Biochemist: The target is the tRNA-binding domain of the phenylalanine–tRNA ligase beta subunit from Helicobacter pylori: CIAPKNVVVGKILEKAPHKNAEKLSVCQVDVGKEVLQIVCGAKNVAPNQFVPVALNGALIGSTTIAKTELRGVESHGMICSSIELGFPKINDGILELDESVGELVLGKELN

The starting binder is a nanobody: EVQLLESGGGLVQPGGSLRLSCAASGFAMKNDDMSWVRQAPGKGPEWVSGISDSSGKTYYADSVQGRFTISRDNSKNTLYLQMNSLRAEDTAVYYCARDSEHDIRYGAPIGSSPSRGQGTLVTVSS

Predicted complex (target, then binder):
């Protein structure tokens, strides 16, 4: 499997409801060098999950990931689903990583 | 064909009021999350207010809380923004937008061309 460049292993440290949206979460995600605030619409996000994180600059499909504001809350990257990484659908929501992809080292690219 | 058409802008004195309208066609507005976004000259877009599709809950940026009211009329497929106690810093082009929360993830990236209209200019000046 070949993941896009600039997609790294991250760990969700905390999840809070989005103050201006019913279905969004504001996540604090450790990517080794830093903790990123990322807004996510997936229902399966939870603290302590290891997840693929597209950093600012990553090309996901036809979209370059950048800092953005989602209903008044900044988002600095994207927590990816398997489909967003170009893989078959594995679950509803973001892809939860385990050691089947190798050693889970925060900030390490998934290729 | 999906279209959004904003109207109701104009020149108003500080402290005044305006009511913006957004007429939608090509989809049922009740079934989507909707927002008002504004863009002041020389600045990036600023989210102002939103309404959720399922609950009808309303949300406001801190800068407009207590002064602006978002609403919609499903029989007319129209979104409204009642703007009271207007200030000079509210001067901007105002857009309505479909900002369905489902488009943020799941292989449907946030639209690089968000569904929004042409905008309506609000100028607040003495």
């Amino acid at each position: 499997c070949i993941a896009p460049k600039n997609v790294v292993v991250g760990k969700i440290l905390e999840k809070a409801p989005h103050k201006n949206a019913e279905k969004l979460s504001v996540c604090q995600v450790d990517v080794g060098k830093e903790v990123l605030q990322i807004v996510c619409g997936a229902k399966n996000v939870a603290p302590n999950q290891f997840v693929p994180v597209a950093l600012n600059g990553a090309l996901i499909g036809s979209t370059t990931i950048a800092k953005t504001e989602l209903r008044g809350v900044e988002s600095h990257g994207m927590i990816c689903s398997s489909i967003e990484l170009g893989f078959p659908k594995i679950n509803d929501g973001i892809l939860e990583l385990d050691e089947s992809v190798g050693e889970l080292v925060l900030g390490k690219e998934l290729n | 064909e999906v279209q959004l058409l904003e109207s109701g802008g104009g020149l108003v004195q500080p402290g005044g009021s305006l009511r913006l309208s957004c007429a939608a066609s090509g989809f049922a507005m009740k079934n989507d999350d909707m927002s008002w976004v504004r863009q002041a000259p020389g600045k990036g877009p600023e989210w102002v207010s939103g309404i959720s599709d399922s609950s009808g809950k309303t949300y406001y940026a801190d800068s407009v809380q207590g002064r602006f009211t978002i609403s919609r009329d499903n029989s007319k497929n129209t979104l409204y923004l009642q703007m009271n106690s207007l200030r000079a810093e509210d001067t901007a082009v105002y857009y309505c937008a479909r900002d369905s929360e489902h488009d943020i993830r799941y292989g449907a990236p946030i639209g690089s061309s968000p569904s929004r209209g042409q905008g309506t200019l609000v100028t607040v000046s003495s």

Where do they meet?

Structural biologist: Mostly at the target's loops. Every structure and every verdict on binding here is predicted, not measured. Numbering runs sequentially along each chain, without an antibody scheme.

Target Arg71 meets the binder's Asp99, Trp47 and Met34 backbone. The binder's CDR2 loop lies along target Lys19 to Lys23, while CDR3 reaches the target's hydrophobic Leu24, Leu70 and Met78. Each candidate is built on and compared with the baseline, the best design so far.

Biochemist: What does changing binder Ile110 to Pro do?

Structural biologist: Ile110, in CDR3, rests against target Leu70. The candidate performs about the same in silico, so the baseline stays. Proline meets target Thr63 instead, perhaps an even trade.

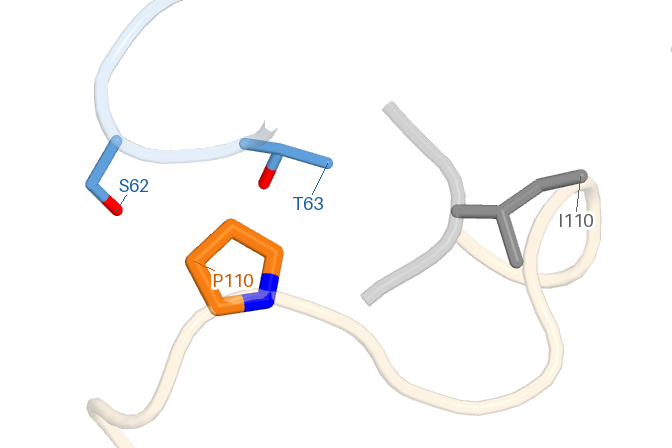
Ile110 to Pro near target Ser62 and Thr63, with the old binder overlaid on the new pose, the old side chain gray, the new orange and target residues blue. Each close-up shows one of several predicted models, with close polar atoms joined by dashes; some don't hold up in repeat predictions, and the text doesn't count them.

Biochemist: And Gly50 to Asp, in CDR2?

Structural biologist: Gly50 only grazes target Arg71. This change underperforms in silico. Aspartate forms a salt bridge with Arg71, but the binder shifts and its Met34 backbone loses that arginine. A side chain here may disturb the arginine's fit despite a complementary charge.

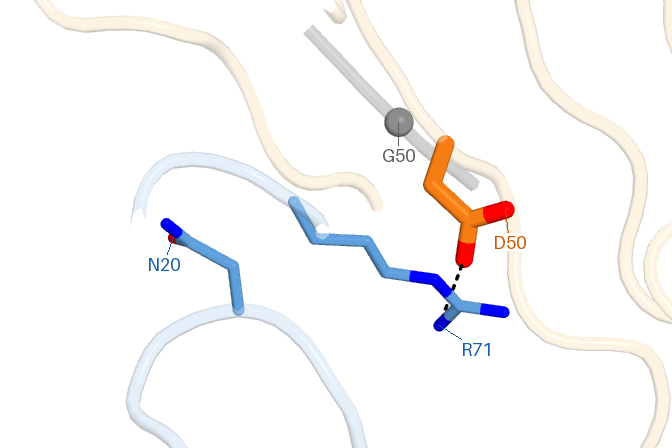
Gly50 to Asp, with target Asn20 and Arg71.

Biochemist: What about Gly50 to Tyr, Tyr59 to Met and Tyr106 to His together?

Structural biologist: Gly50 borders target Arg71, Tyr59 in CDR2 covers target Lys19 to Ala21, and Tyr106 in CDR3 brushes target Glu84. The combination underperforms badly in silico. No reliable pose emerges, so crowding at position 50 is only a guess.

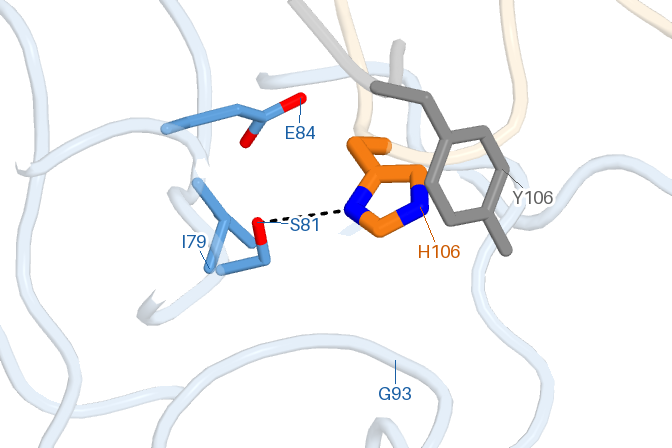
Tyr106 to His, overlaid, with target Ile79, Ser81, Glu84 and Gly93.

Biochemist: Ser54 to Lys with Pro109 to Asn?

Structural biologist: Ser54 in CDR2 hydrogen-bonds to target Glu22; Pro109 in CDR3 has no consistent partner. The result is roughly level in silico, and neither change is kept. The pose shifts, with lysine only skimming target Glu22 and asparagine target Leu70. Nearby opposite charges need not pair.

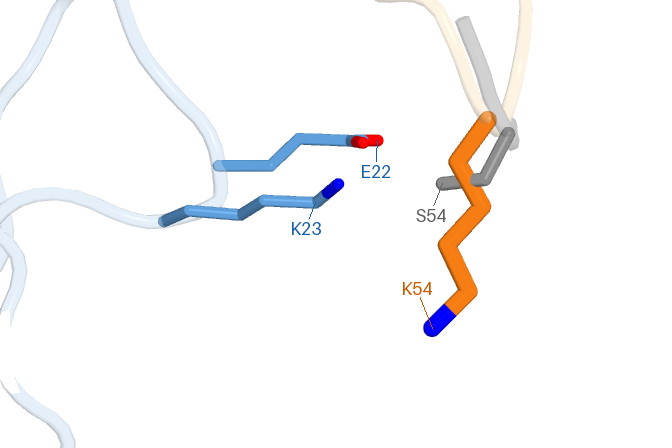
Ser54 to Lys, with target Glu22 and Lys23.

Biochemist: How does Ser52 to Asp fare?

Structural biologist: Ser52, in CDR2, sits against target Glu22. The candidate slightly outperforms in silico and becomes the baseline. Aspartate makes a salt bridge to target Arg71 and a hydrogen bond to the Glu22 backbone. Repulsion from Glu22's acidic side chain may limit the gain.

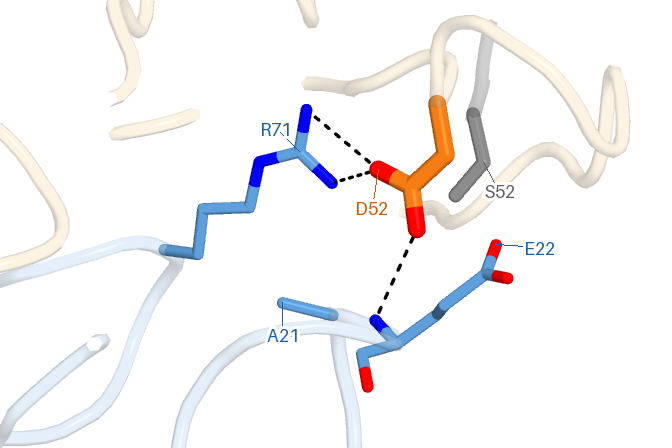
Ser52 to Asp, with target Ala21, Glu22 and Arg71.

Biochemist: And Asp99 to Glu with Ile110 to Pro?

Structural biologist: Asp99, in CDR3, pairs with target Arg71, while Ile110 now lacks a steady contact. This pair outperforms slightly in silico, and both carry forward. The longer glutamate keeps the salt bridge and also lies against Arg71; proline grazes target Thr68. Binder Ile104 gains a backbone hydrogen bond with target Gly41. Glutamate's reach may help, but neither change is isolated on this baseline.

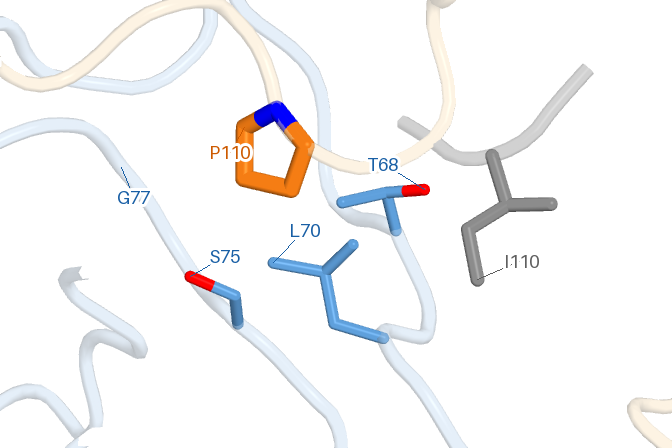
Ile110 to Pro, overlaid, with target Thr68, Leu70, Ser75 and Gly77.

Biochemist: What about Tyr106 to Arg and Pro109 to Ser?

Structural biologist: Tyr106 now contacts target Ser81, Glu84 and Gly93, and Pro109 touches target Ile65. In silico, the candidate underperforms. Arginine bridges to Glu84, but serine scarcely reaches target Thr63, and binder Met34 loses its bond to target Arg71. The losses may outweigh the new charge pair.

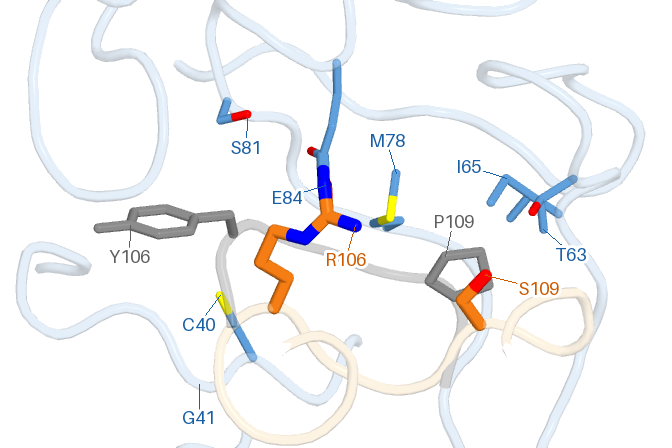
Tyr106 to Arg and Pro109 to Ser, with target residues including Thr63, Ile65, Ser81 and Glu84.

Biochemist: Suppose those two changes come with Ala108 to Gln?

Structural biologist: Ala108, also in CDR3, lightly touches target Met78. The trio outperforms in silico and becomes the baseline. Gln108 and Arg106 both lie against Met78, Arg106 pairs with target Glu84, and Ser109 hydrogen-bonds to target Thr68. Only glutamine distinguishes this from the previous candidate, so it helps in this setting, perhaps by seating the loop.

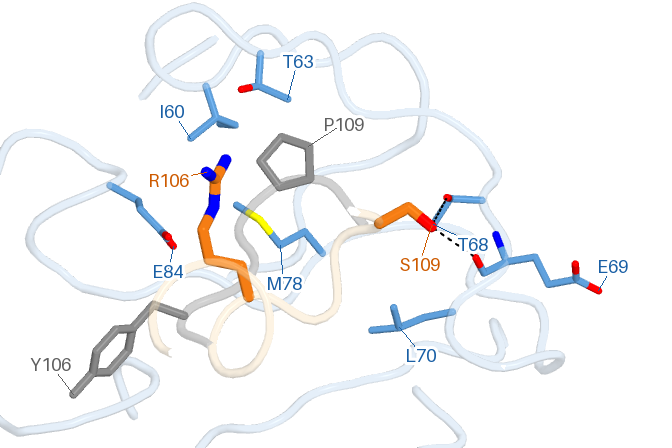
Tyr106 to Arg and Pro109 to Ser, overlaid, with target residues including Thr68, Met78 and Glu84.

Biochemist: Then Gln108 to Leu?

Structural biologist: Gln108 leans on target Met78. The replacement underperforms in silico. Leucine contacts target Thr63 instead, and binder Ile104 and Arg105 lose their backbone bonds to target Gly41, suggesting that the loop settles less well in this candidate.

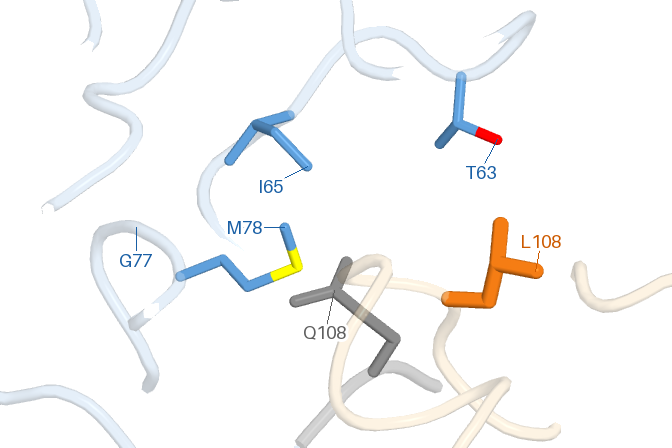
Gln108 to Leu, with target Thr63, Ile65, Gly77 and Met78.

Biochemist: Met34 to Phe together with Tyr59 to Thr?

Structural biologist: Met34, in CDR1, holds target Arg71 through its backbone, and Tyr59 spans target Lys19 to Ala21. Together the changes underperform in silico. Phenylalanine preserves the backbone bond, while threonine reaches only target Asn20, and binder Asp52 loses its bond to target Glu22. Losing the ring's broad coverage may matter, though the changes are not separated.

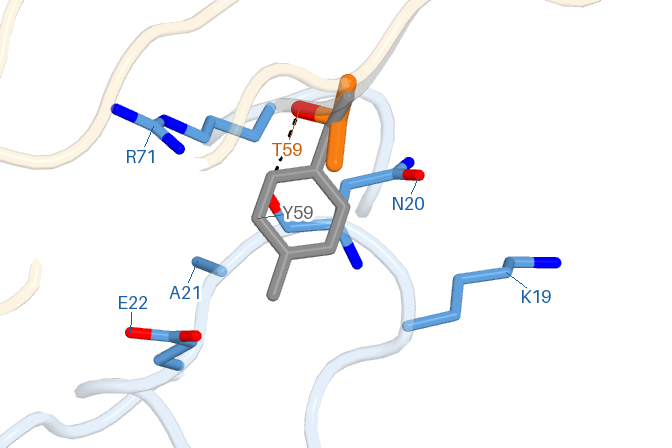
Tyr59 to Thr, with target Lys19 to Glu22 and Arg71.

Biochemist: What happens with Asp52 to Ser, Arg106 to Tyr and Ser113 to Pro?

Structural biologist: Asp52 and Arg106 pair with target Arg71 and Glu84 respectively; Ser113, in CDR3, has no regular contact. This set underperforms in silico. Ser52 hydrogen-bonds to target Glu22, Tyr106 moves onto target Leu24 and Leu70, and Pro113 remains unengaged. Giving up those salt bridges is a plausible cause.

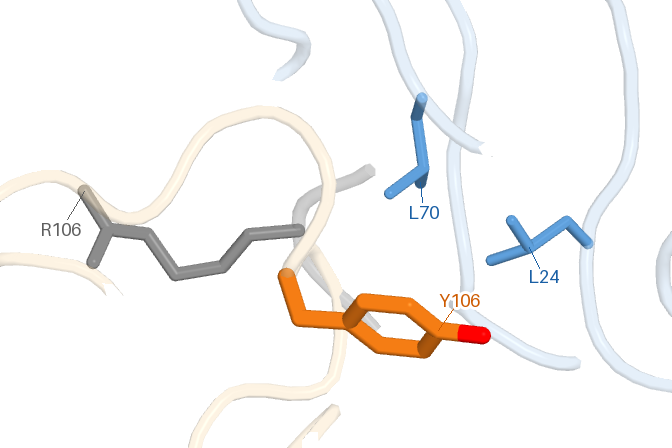
Arg106 to Tyr, overlaid, with target Leu24 and Leu70.

Biochemist: And Gly50 to Asp, Asp53 to Glu and Ser55 to Asn, all in CDR2?

Structural biologist: Gly50 skims target Arg71, Asp53 pairs with target Lys23, and Ser55 hydrogen-bonds to target Glu22. The candidate underperforms by a wide margin in silico. Glu53 and Asn55 keep those partners and Asp50 bridges to Arg71, yet binder Met34, Ser35 and Ile51 lose their hydrogen bonds to that arginine. This echoes Asp50 alone, although the other changes may contribute.

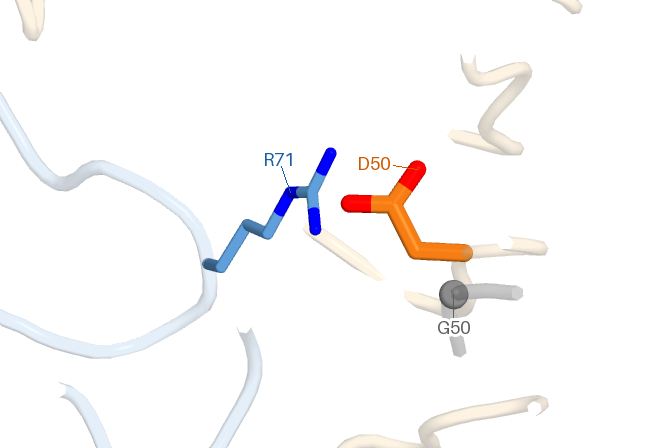
Gly50 to Asp, with target Arg71.

Biochemist: How about Ser55 to Tyr with Ile104 to Tyr?

Structural biologist: Ser55 bonds to target Glu22; Ile104, in CDR3, touches target Lys23 and Leu24 and bonds to the Gly41 backbone. In silico the pair underperforms. Tyr55 finds no stable partner, Tyr104 lies over target Cys40 to Ala42 and Met78, and the pose moves. Either ring may be too bulky for the earlier arrangement.

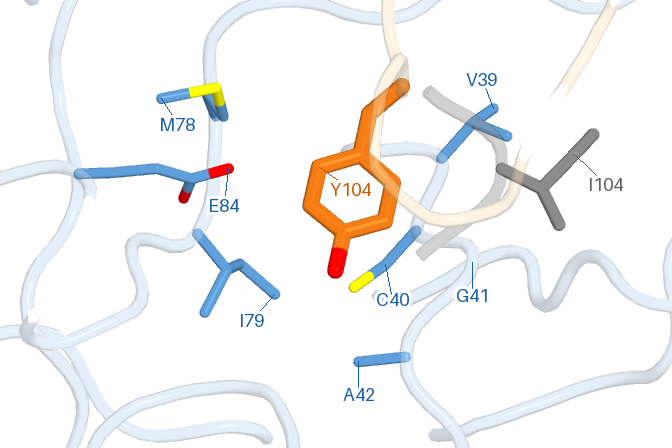
Ile104 to Tyr, overlaid, with target residues including Cys40, Gly41, Ala42 and Met78.

Biochemist: Asp52 to Ser with Gln108 to Ala?

Structural biologist: Asp52 engages target Glu22 and Arg71, and Gln108 meets target Met78. Restoring the starting residues underperforms in silico. Serine bonds to Glu22 but offers Arg71 no charge, alanine hardly reaches Met78, and the backbone bonds to target Gly41 disappear. Both changes probably cost something.

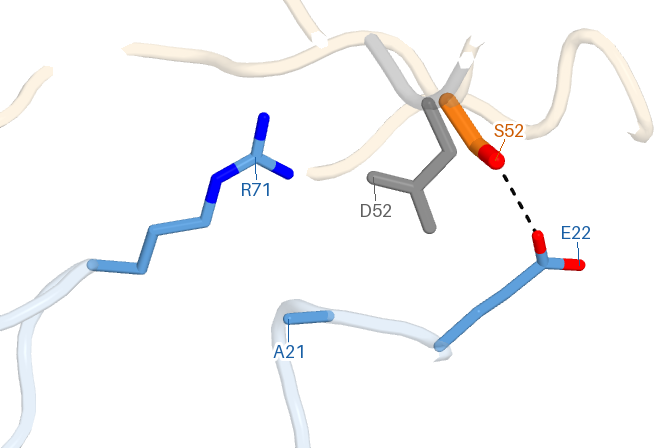
Asp52 to Ser, with target Ala21, Glu22 and Arg71.

Biochemist: What of Ile51 to Asp and Arg105 to Gln?

Structural biologist: The backbone of Ile51, in CDR2, bonds to target Arg71. Arg105, in CDR3, bonds to target Gly41 through its backbone and pairs with target Glu84. The candidate underperforms in silico. The pose shifts and both new residues make only glancing contact. Neutral glutamine cannot keep the salt bridge, and aspartate may unsettle the backbone near Arg71.

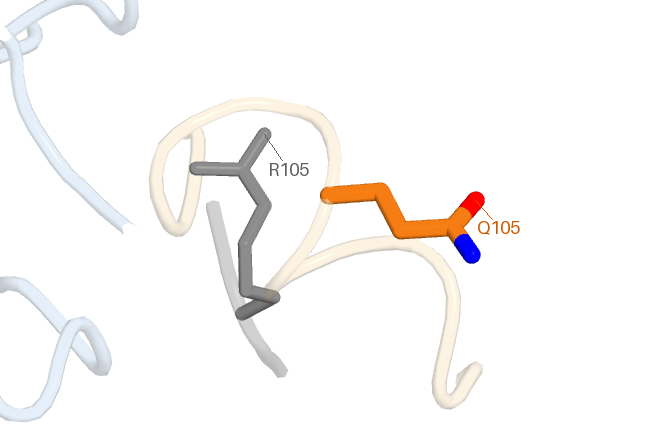
Arg105 to Gln, overlaid, with no target residue close enough to draw.

Biochemist: And Asp33 to Tyr, in CDR1?

Structural biologist: Asp33 forms a salt bridge with target Lys23 in this baseline. Tyrosine underperforms in silico. It bonds to the target's Asn20 backbone and presses on Ala21 and Arg71, but the binder shifts, and its Met34, Ser35 and Ile51 release Arg71. The ring seems to disrupt that network while also removing a useful charge.

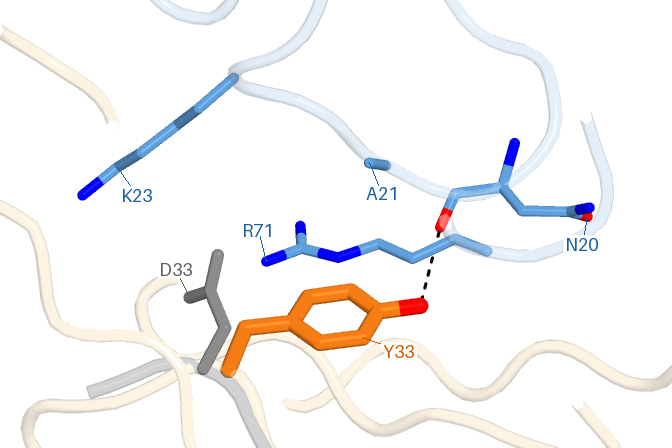
Asp33 to Tyr, with target Asn20, Ala21, Lys23 and Arg71.

Biochemist: What about His102 to Arg with Gln108 to Leu?

Structural biologist: His102, in CDR3, has no lasting target contact, and Gln108 rests on target Met78. This candidate outperforms in silico and becomes the baseline. Leucine now stays on Met78, and binder Ser109 adds contact with target Leu70. Since leucine alone underperforms, Arg102 makes the difference here. It has no steady partner either, so the contacts do not explain how.

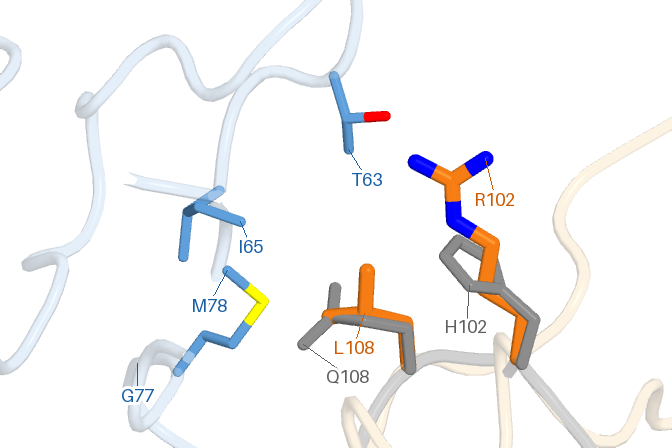
Gln108 to Leu and His102 to Arg, with target Thr63, Ile65, Gly77 and Met78.

Biochemist: And Ser54 to Lys with Gly107 to Leu?

Structural biologist: Ser54 is now unengaged, while Gly107, in CDR3, lightly touches target Val39, Cys40, Thr68, Leu70 and Ser75. The pair underperforms in silico. Lysine finds no partner. Leucine settles against Thr68, Leu70 and Ser75, but binder Ile104 loses target Leu24 and its bond to Gly41. Added bulk may displace the loop, though leucine is not isolated.

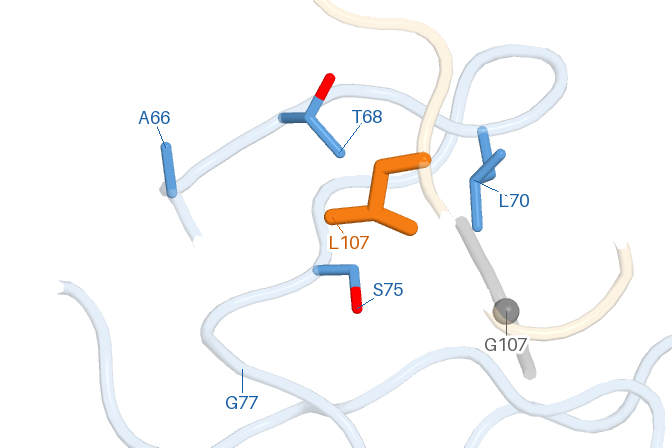
Gly107 to Leu, overlaid, with target residues including Thr68, Leu70 and Ser75.

Biochemist: Which design is best overall?

Structural biologist: The one carrying Asp52, Glu99, Arg102, Arg106, Leu108, Ser109 and Pro110. It far outperforms the start in silico, with moderate confidence in its predicted interface. Its sequence is: EVQLLESGGGLVQPGGSLRLSCAASGFAMKNDDMSWVRQAPGKGPEWVSGIDDSSGKTYYADSVQGRFTISRDNSKNTLYLQMNSLRAEDTAVYYCARESERDIRRGLSPGSSPSRGQGTLVTVSS

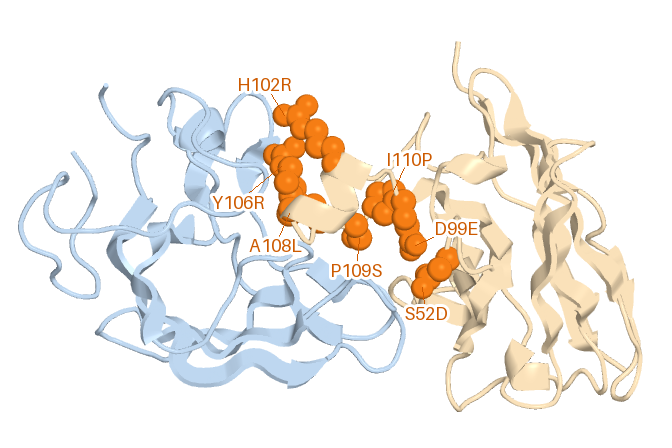
The final complex, with the target pale blue, the binder pale orange and side chains that differ from the start as orange spheres.

Biochemist: So what does this target want from a binder?

Structural biologist: The predictions favor surrounding target Arg71 with acidic side chains at binder positions 52 and 99, packing from Trp47, and hydrogen bonds from Ser35 and the backbones of Met34 and Ile51. Nearby, binder Asp33 and Asp53 pair with target Lys23, the small polar Ser55 meets target Glu22, and the Tyr59 ring covers target Asn20 and Ala21.

In CDR3, they favor backbone bonds from Ile104 and Arg105 to target Gly41, arginines at 105 and 106 facing target Glu84, and a serine at 109 bonding to target Thr68. Position 108 does best with enough reach to lie on target Met78: glutamine, or leucine when accompanied by Arg102.

They also favor keeping glycine at binder position 50 and, less certainly, at 107, and avoiding a large ring at 33 and possibly at 55 or 104. A new salt bridge or hydrophobic contact tends not to pay when it costs the hydrogen bonds to target Arg71 or Gly41.